A phenylalanine sat among the leucines of a greasy helical surface, with a pair of arginines not far away. That surface belonged to the target, a DUF218 domain-containing protein from Chloroflexota, and a 66-residue minibinder laid two helices across it. A structure prediction model supplied every pose and every change in binding described here, and nothing was measured.

The target: MGWTPSYLQLIAKPQGNINAADGFALLGFGLRRENGRLTPGDSNLALARWLIQHNPHKHPTITQQGTYLALKTLATQQPHLSLDNWVINLPHDDRVHVDTHGAALQIWLLAQQHHIRRLCLVTHPWQSERARRIFSKLPLDELIIPDYTQIHIPFDPQSIQRWTRGRLHYLFFELCMARPIGHLFGWL

The starting binder: GIFDQFTKKELIEIKKKFEDLKFEYLKDIDDDDDFSDEEKEMMKKKIEKATKAFISEVQEYLKKNQ

In silico complex, binder last:
Amino acid sequence: MGWTPSYLQLIAKPQGNINAADGFALLGFGLRRENGRLTPGDSNLALARWLIQHNPHKHPTITQQGTYLALKTLATQQPHLSLDNWVINLPHDDRVHVDTHGAALQIWLLAQQHHIRRLCLVTHPWQSERARRIFSKLPLDELIIPDYTQIHIPFDPQSIQRWTRGRLHYLFFELCMARPIGHLFGWL
Amino acid sequence: GIFDQFTKKELIEIKKKFEDLKFEYLKDIDDDDDFSDEEKEMMKKKIEKATKAFISEVQEYLKKNQ
Repeated sequence: MGWTPSYLQLIAKPQGNINAADGFALLGFGLRRENGRLTPGDSNLALARWLIQHNPHKHPTITQQGTYLALKTLATQQPHLSLDNWVINLPHDDRVHVDTHGAALQIWLLAQQHHIRRLCLVTHPWQSERARRIFSKLPLDELIIPDYTQIHIPFDPQSIQRWTRGRLHYLFFELCMARPIGHLFGWL
Repeated sequence: GIFDQFTKKELIEIKKKFEDLKFEYLKDIDDDDDFSDEEKEMMKKKIEKATKAFISEVQEYLKKNQ
């Protein structure tokens, strides 16, 4: 009962050149609730820091709620960082098992509205191959994948999103739930 | 491979951990109004089959890498 090597691949291989990107998708990973308020948590903060460092020209960036909150947090800490005119927040999506597919369609629609043709996909590294497969089915001039071996995003044990709390939590979600269901419905 | 990223202790405990997680996600699927009863059954069967297959792979890996 073995799985193929390609099915067990979590981390997408690099594709294209990030300097050619005219827009970014910054997917969320986890979310915390603190004193009744949503906060980004460690995973989303790390993703947001990476994005700021690698998008100095402030190309349009479509975020999910966790990464949006992370960027806002960093902006309050850095007086010269403005999110105006380049950060595009996608509505909150806390669905457990298949939210990447629905998010990918909504991100693609926003990318079209903002004239993004060469989209750089930024995710937690362990999510990146499934995300790449989903986004590869969408019509874009180019889907750009950064070198995820150089991107270090922690898991957040305090996340309200069970699958993002640790390596074993995510491994089960990815391989035993998200991918089987994705293949069942043709999303992958 | 993927199993090399985990300690032997983690892999030994994976059967119970994954069975517990499976149970939690199967309950979440039953409560999800976005899917028909037929769709829920197909999803649950896929999760059951994938979980069993993964646990079997881990057990084979542990056997070969004593």

The phenylalanine was the target's F172, and the arginines were its R162 and R167. Mutations always refer to the binder. Residues numbered above 66 belong to the target, and lower numbers to the binder unless marked otherwise.

The first step, I2→V/K22→I/Y25→H, probably left the binder holding the target less tightly. Y25 had rested against R162, F172, F173 and M177, whereas histidine kept only M177. V2 retained the target's L8 but lost its L10 and L171, while I22 still met F172. The smaller side chains at 2 and 25 may have covered too little surface, and the starting design remained the running best.

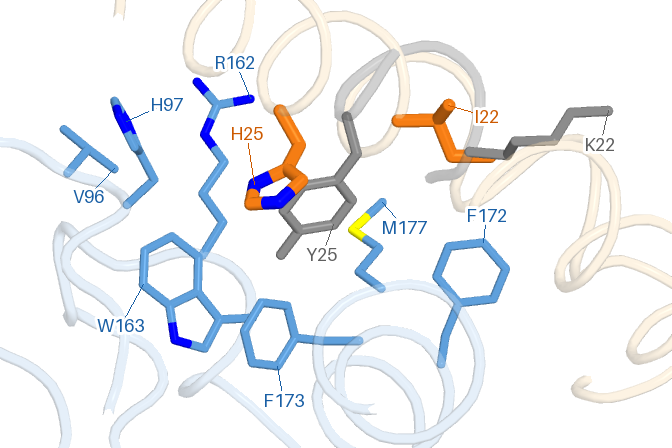
Y25→H and K22→I near the target's R162, F172 and M177, with old side chains in gray, new ones in orange and target residues in blue. These views use one predicted model apiece and draw its polar contacts as dashes; the text goes by what most predictions agree on, which may be fewer bonds.

For D37→E/A53→Q, the computed binding was essentially unaltered. Neither acid at 37 made steady contact. Q53 stayed against the target's W3, as alanine had, and added a hydrogen bond to the backbone of the target's M1. That brought no evident gain, and the pair was not kept.

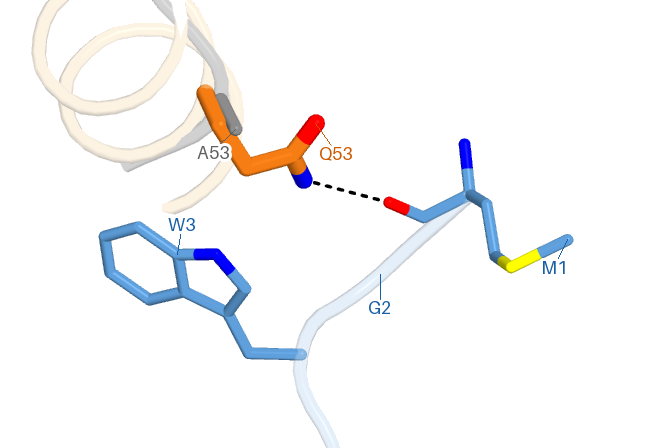
A53→Q beside the target's M1, G2 and W3.

Following F18→W/S56→R, the target was predicted to be bound worse than by the running best. Tryptophan kept the phenylalanine's contacts with L171, F172 and C176 and added L168, while position 56 stayed out of the interface. However, I2 lost L171 and F6 lost L168, so the larger ring may have nudged its neighbors out of place.

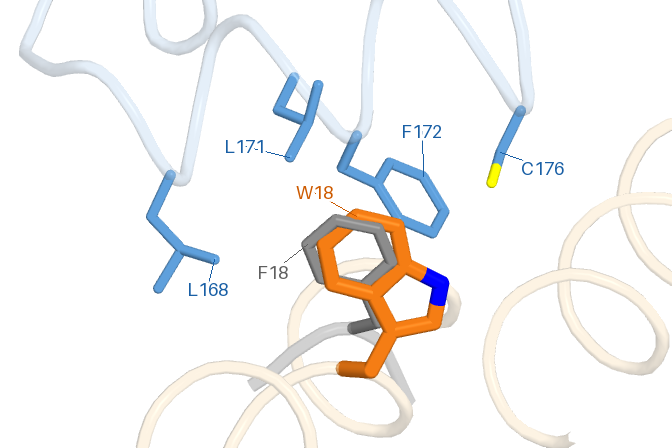
F18→W among the target's L168, L171, F172 and C176.

Q5→L/D28→E/F35→Y probably tightened binding, and this variant became the running best. L5 preserved a hydrogen bond to R167 made through its backbone, the longer E28 kept the salt bridge to R162, and Y35 stayed on F185 while leaving H97. Elsewhere, K17 gained a hydrogen bond to H169. With the mutated residues doing much the same jobs as before, none could be singled out for credit.

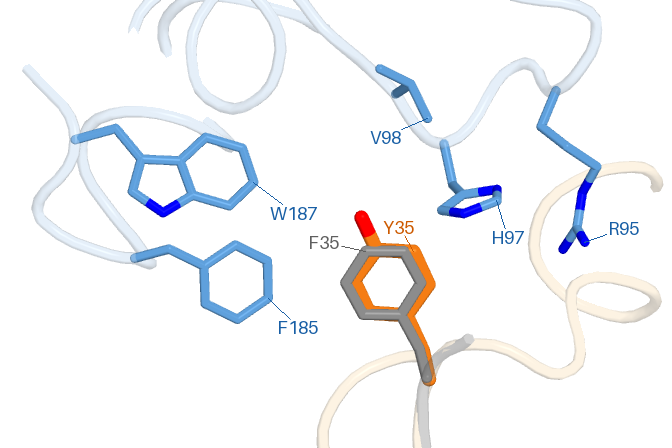
F35→Y near the target's H97 and F185.

The calculation for E10→L/E57→N gave much weaker binding. E10, on the first helix, had formed a salt bridge with R167. Leucine lay against L168 instead and could offer the arginine no opposite charge. Since position 57 only grazed the target's W3 before and after, the missing bridge was the likelier cause.

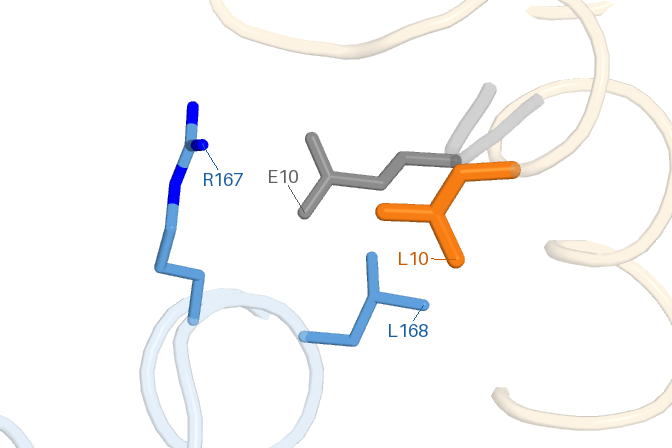
E10→L beside the target's R167 and L168.

After F18→D/M43→L, predicted binding fell far below the running best. L43, on the second helix, kept methionine's contacts with I181 and F185 and added L184. D18, though, hardly reached F172 and abandoned L171 and C176. Trading an aromatic ring for a short, charged group in such an oily spot plausibly did the damage.

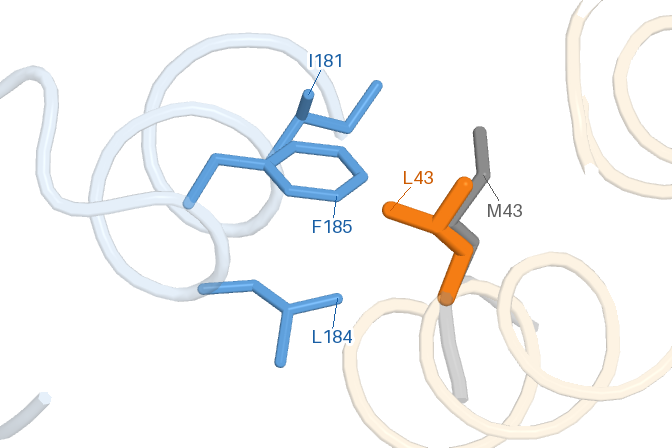
M43→L against the target's I181, L184 and F185.

K46→R/E57→G probably loosened the binder's hold. Arginine leaned on L184 just as lysine had, and glycine gave up only a faint touch on the target's W3. The contacts did not explain the loss, although glycine's flexibility can destabilize a helix.

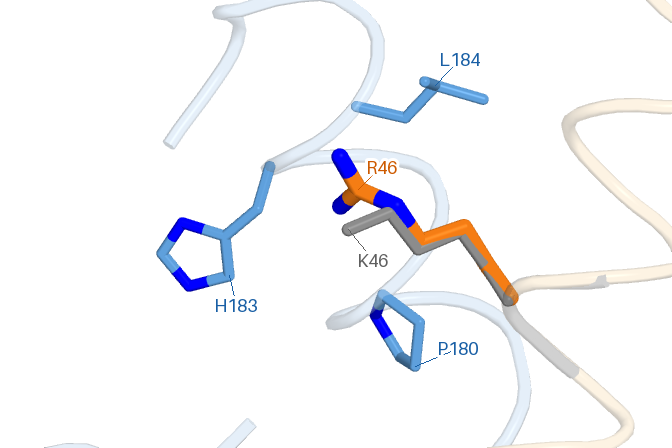
K46→R near the target's P180, H183 and L184.

Computed binding for Y25→F/E39→I was about the same, so the running best stood. F25 met R162, F172 and M177 like the tyrosine before it, and I39 took over glutamate's place on F185. The ring at 25 seemed to matter more than its hydroxyl. K17 lost its hydrogen bond to H169 at no apparent cost.

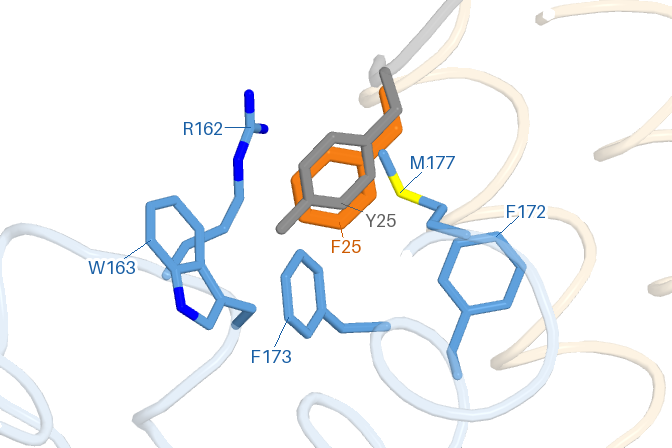
Y25→F near the target's R162, F172 and M177.

With F6→V/A50→I, the target was expected to be bound far worse. From the binder's opening loop, F6 had covered W126, R167, L168 and L171, a patch that valine could only skim. On the second helix, I50 kept P180 but exchanged C176 for the target's W3. Either an emptied pocket or crowding where alanine had fitted could have been responsible.

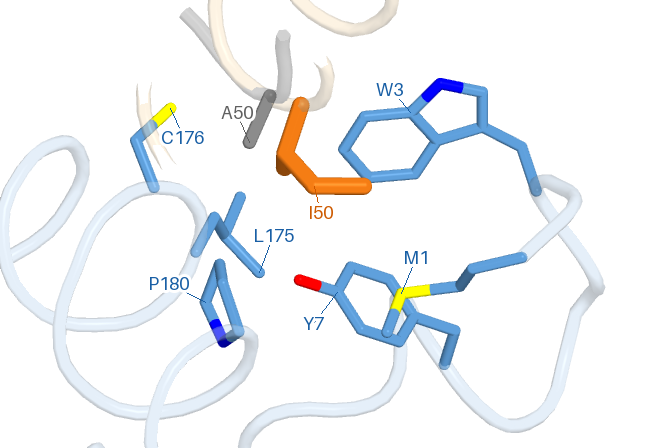
A50→I among the target's W3, C176 and P180.

In the model, F18→K/E28→H/I47→Y left the binder holding less tightly. K18 made no steady contact where phenylalanine had filled a hydrophobic patch. H28 lay against W163 in place of the R162 salt bridge, and Y47 kept M177 while shifting from I181 toward F172 and C176. Those new contacts apparently did not repay the losses.

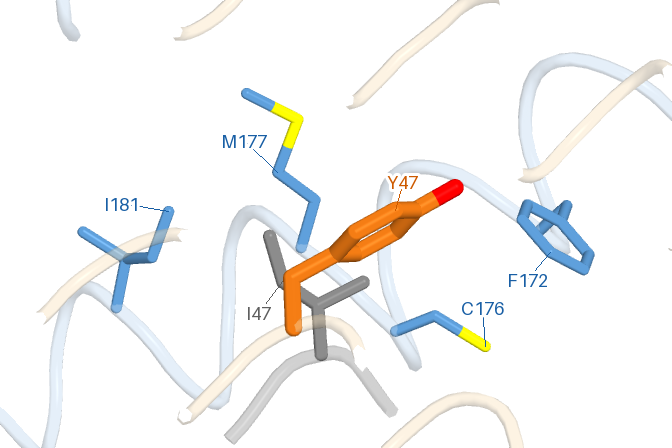
I47→Y near the target's F172, C176, M177 and I181.

The prediction for Y25→F/D32→A/E39→R was essentially unchanged binding, and these mutations were not carried forward. F25 preserved the tyrosine's contacts and added W163, while A32 lost only a glancing contact with H97. R39 still lay on F185 despite the reversed charge, suggesting that this contact relied on the side chain's carbon stem.

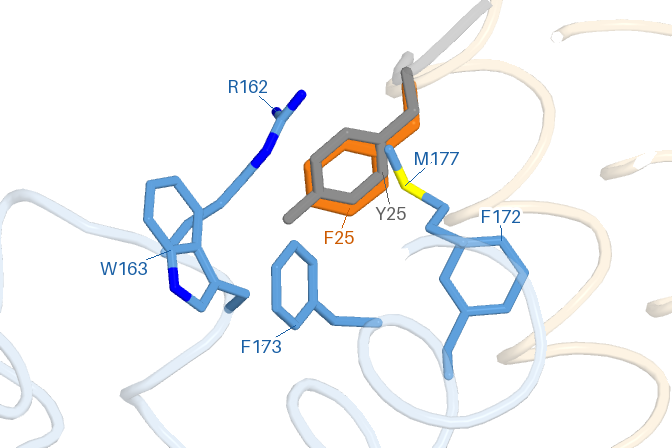
Y25→F with the target's R162, W163, F172 and M177.

Following L21→G/A50→Y, modelled binding was far worse than for the running best. L21 had nestled against H169 and F172, and glycine left just a trace of the F172 contact. Y50 kept P180 and reached the target's M1, W3 and Y7, but lost C176, as I50 had. Bulk at 50 again looked suspect, although a hole in the first helix's binding face could also explain the drop.

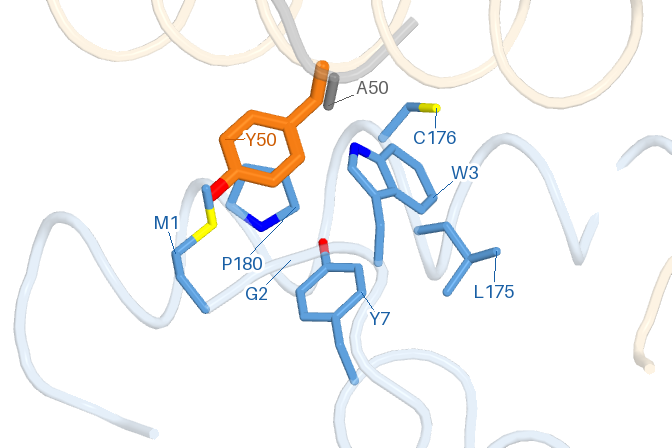
A50→Y near the target's M1, W3, Y7, C176 and P180.

F6→Y/E39→L probably weakened binding. Y6 touched W126, R167, L168 and L171 as phenylalanine had, and L39 stayed on F185, though Y35 slipped off it. These contacts gave no clear explanation. Because 39 had tolerated both isoleucine and arginine, a hydroxyl ill suited to the mostly nonpolar pocket around 6 was one possibility.

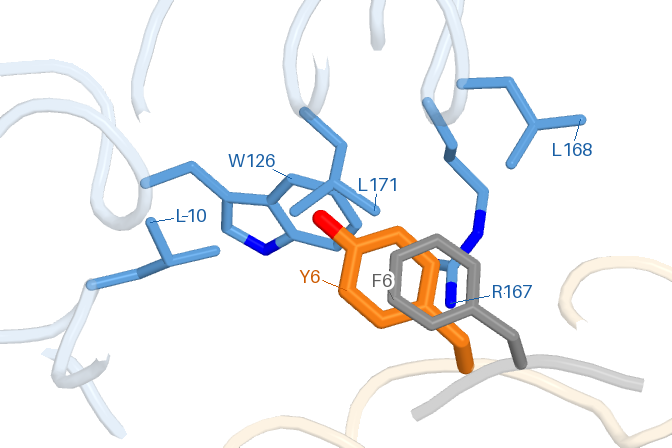
F6→Y among the target's W126, R167, L168 and L171.

For F18→Y/E24→A, the computed result was weaker binding. Y18 held on to F172 but lost L171 and C176, perhaps because its polar tip did not suit them. A24 still touched R162 but could not form glutamate's salt bridge. Both mutations removed something, so the blame could not be divided.

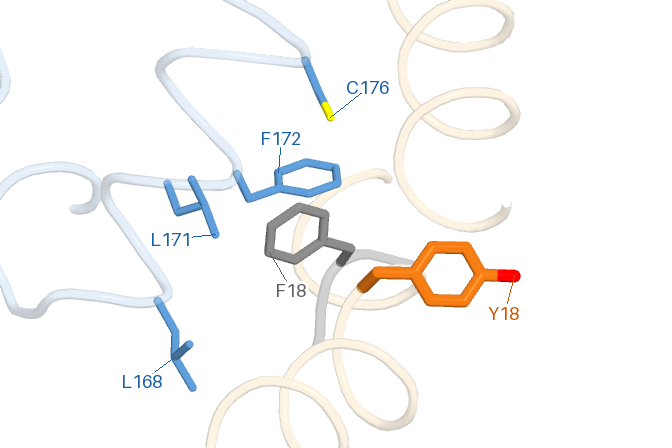
F18→Y beside the target's L168, L171, F172 and C176.

After E10→A/Y25→F/I47→L, the target was predicted to be bound much worse. A10 dropped the bridge to R167 and scarcely reached L168. F25 stayed on F172 and M177 while exchanging R162 for W163 and F173, and L47 kept M177 but lost I181. Phenylalanine at 25 had been tolerated before, so suspicion fell on E10 again, possibly with a contribution from 47.

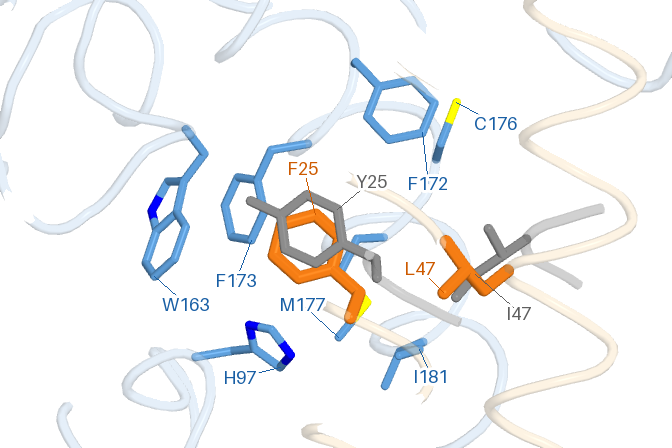
Y25→F and I47→L near the target's W163, F172, M177 and I181.

K22→T/A53→Q probably made binding tighter, and the pair joined the running best. T22 rested on F172 like the lysine it replaced, and Q53 stayed on the target's W3. Nearby, Y25 took over from K17 in hydrogen bonding to H169, and F54 gained the target's L8. Q53 had shown no benefit earlier, which hinted at T22, but the background had changed and neither was tested alone.

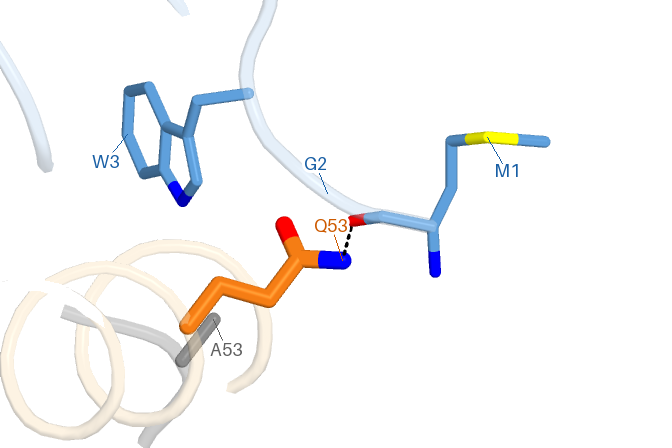
A53→Q next to the target's M1, G2 and W3.

Binding computed for I14→L/M42→A was much weaker. L14 still touched L168 and A42 still touched L184, while L21 and Y25 both lost hold of H169. Altered branching at 14 or a shorter side chain at 42 may have unsettled the fit, but the contacts did not fully account for so large a drop.

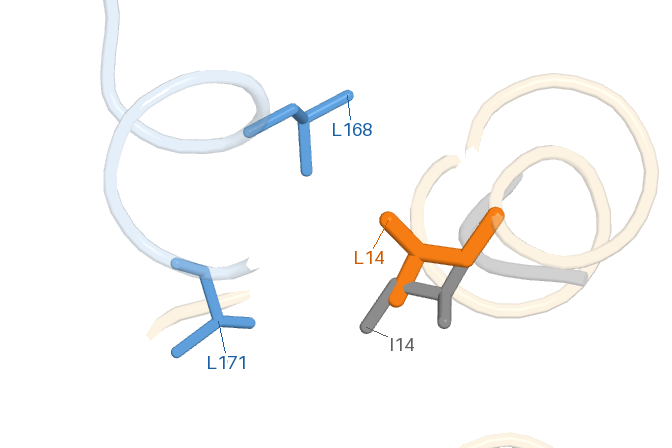
I14→L beside the target's L168 and L171.

Following E10→H/L21→K/E24→K, predicted binding was far worse than for the running best, and the model could not place the binder with confidence. The mutations removed the acids that had paired with R167 and R162 and put a charge where leucine had met H169 and F172. Repulsion between K24 and R162 was plausible, but there were no reliable new contacts to check.

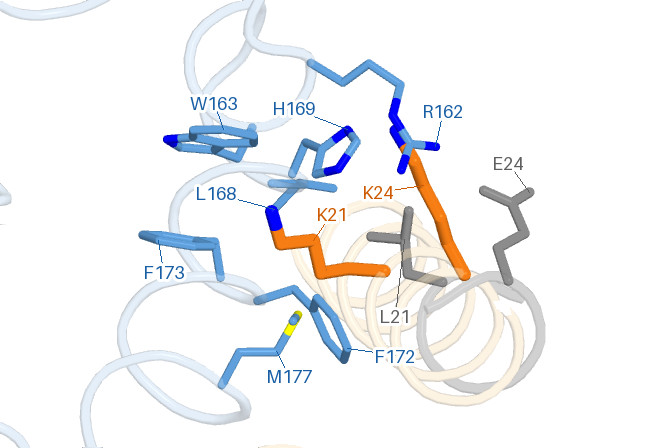
L21→K and E24→K, laid onto the earlier design's pose, near the target's R162, H169 and F172.

The best design overall carried Q5→L/K22→T/D28→E/F35→Y/A53→Q. It was predicted, with a confident interface, to bind better than the starting design.

Its sequence: GIFDLFTKKELIEIKKKFEDLTFEYLKEIDDDDDYSDEEKEMMKKKIEKATKQFISEVQEYLKKNQ

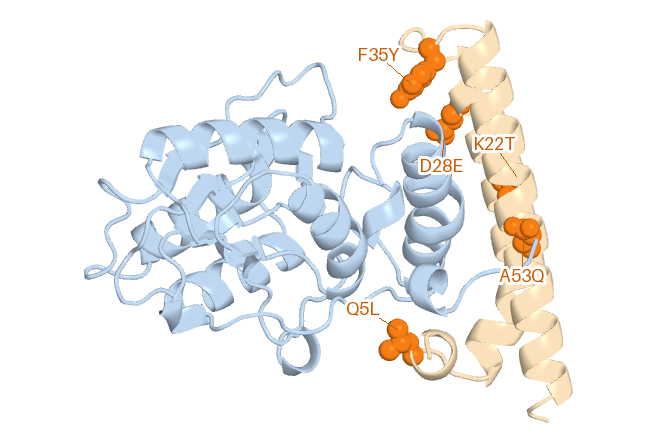
The final complex, with the target in pale blue, the binder in pale orange and side chains that differ from the start as orange spheres.

The predictions favored a closely fitted hydrophobic face with acids alongside it, though mutations always came in groups and each assignment remained an inference. The core had phenylalanine at 6 against W126, L168 and L171, isoleucine at 14 on L168, and phenylalanine at 18 against L171, F172 and C176. Leucine at 21 and tyrosine or phenylalanine at 25 also gathered around F172. On the second helix, M42, M43 and I47 covered the stretch from M177 to F185, a small alanine at 50 fitted against C176 and P180, and the untested F54 lay on L171 and L175.

For charge, the predictions favored glutamate at 10 facing R167, since every variant without it did far worse, and acids at 24 and 28 facing R162. Position 39 was comparatively forgiving. The changes to avoid were bulk at 50, glycine in the helices, smaller or more polar groups in the core, any of the tested replacements for F18, and the loss of the acids that met the target's arginines.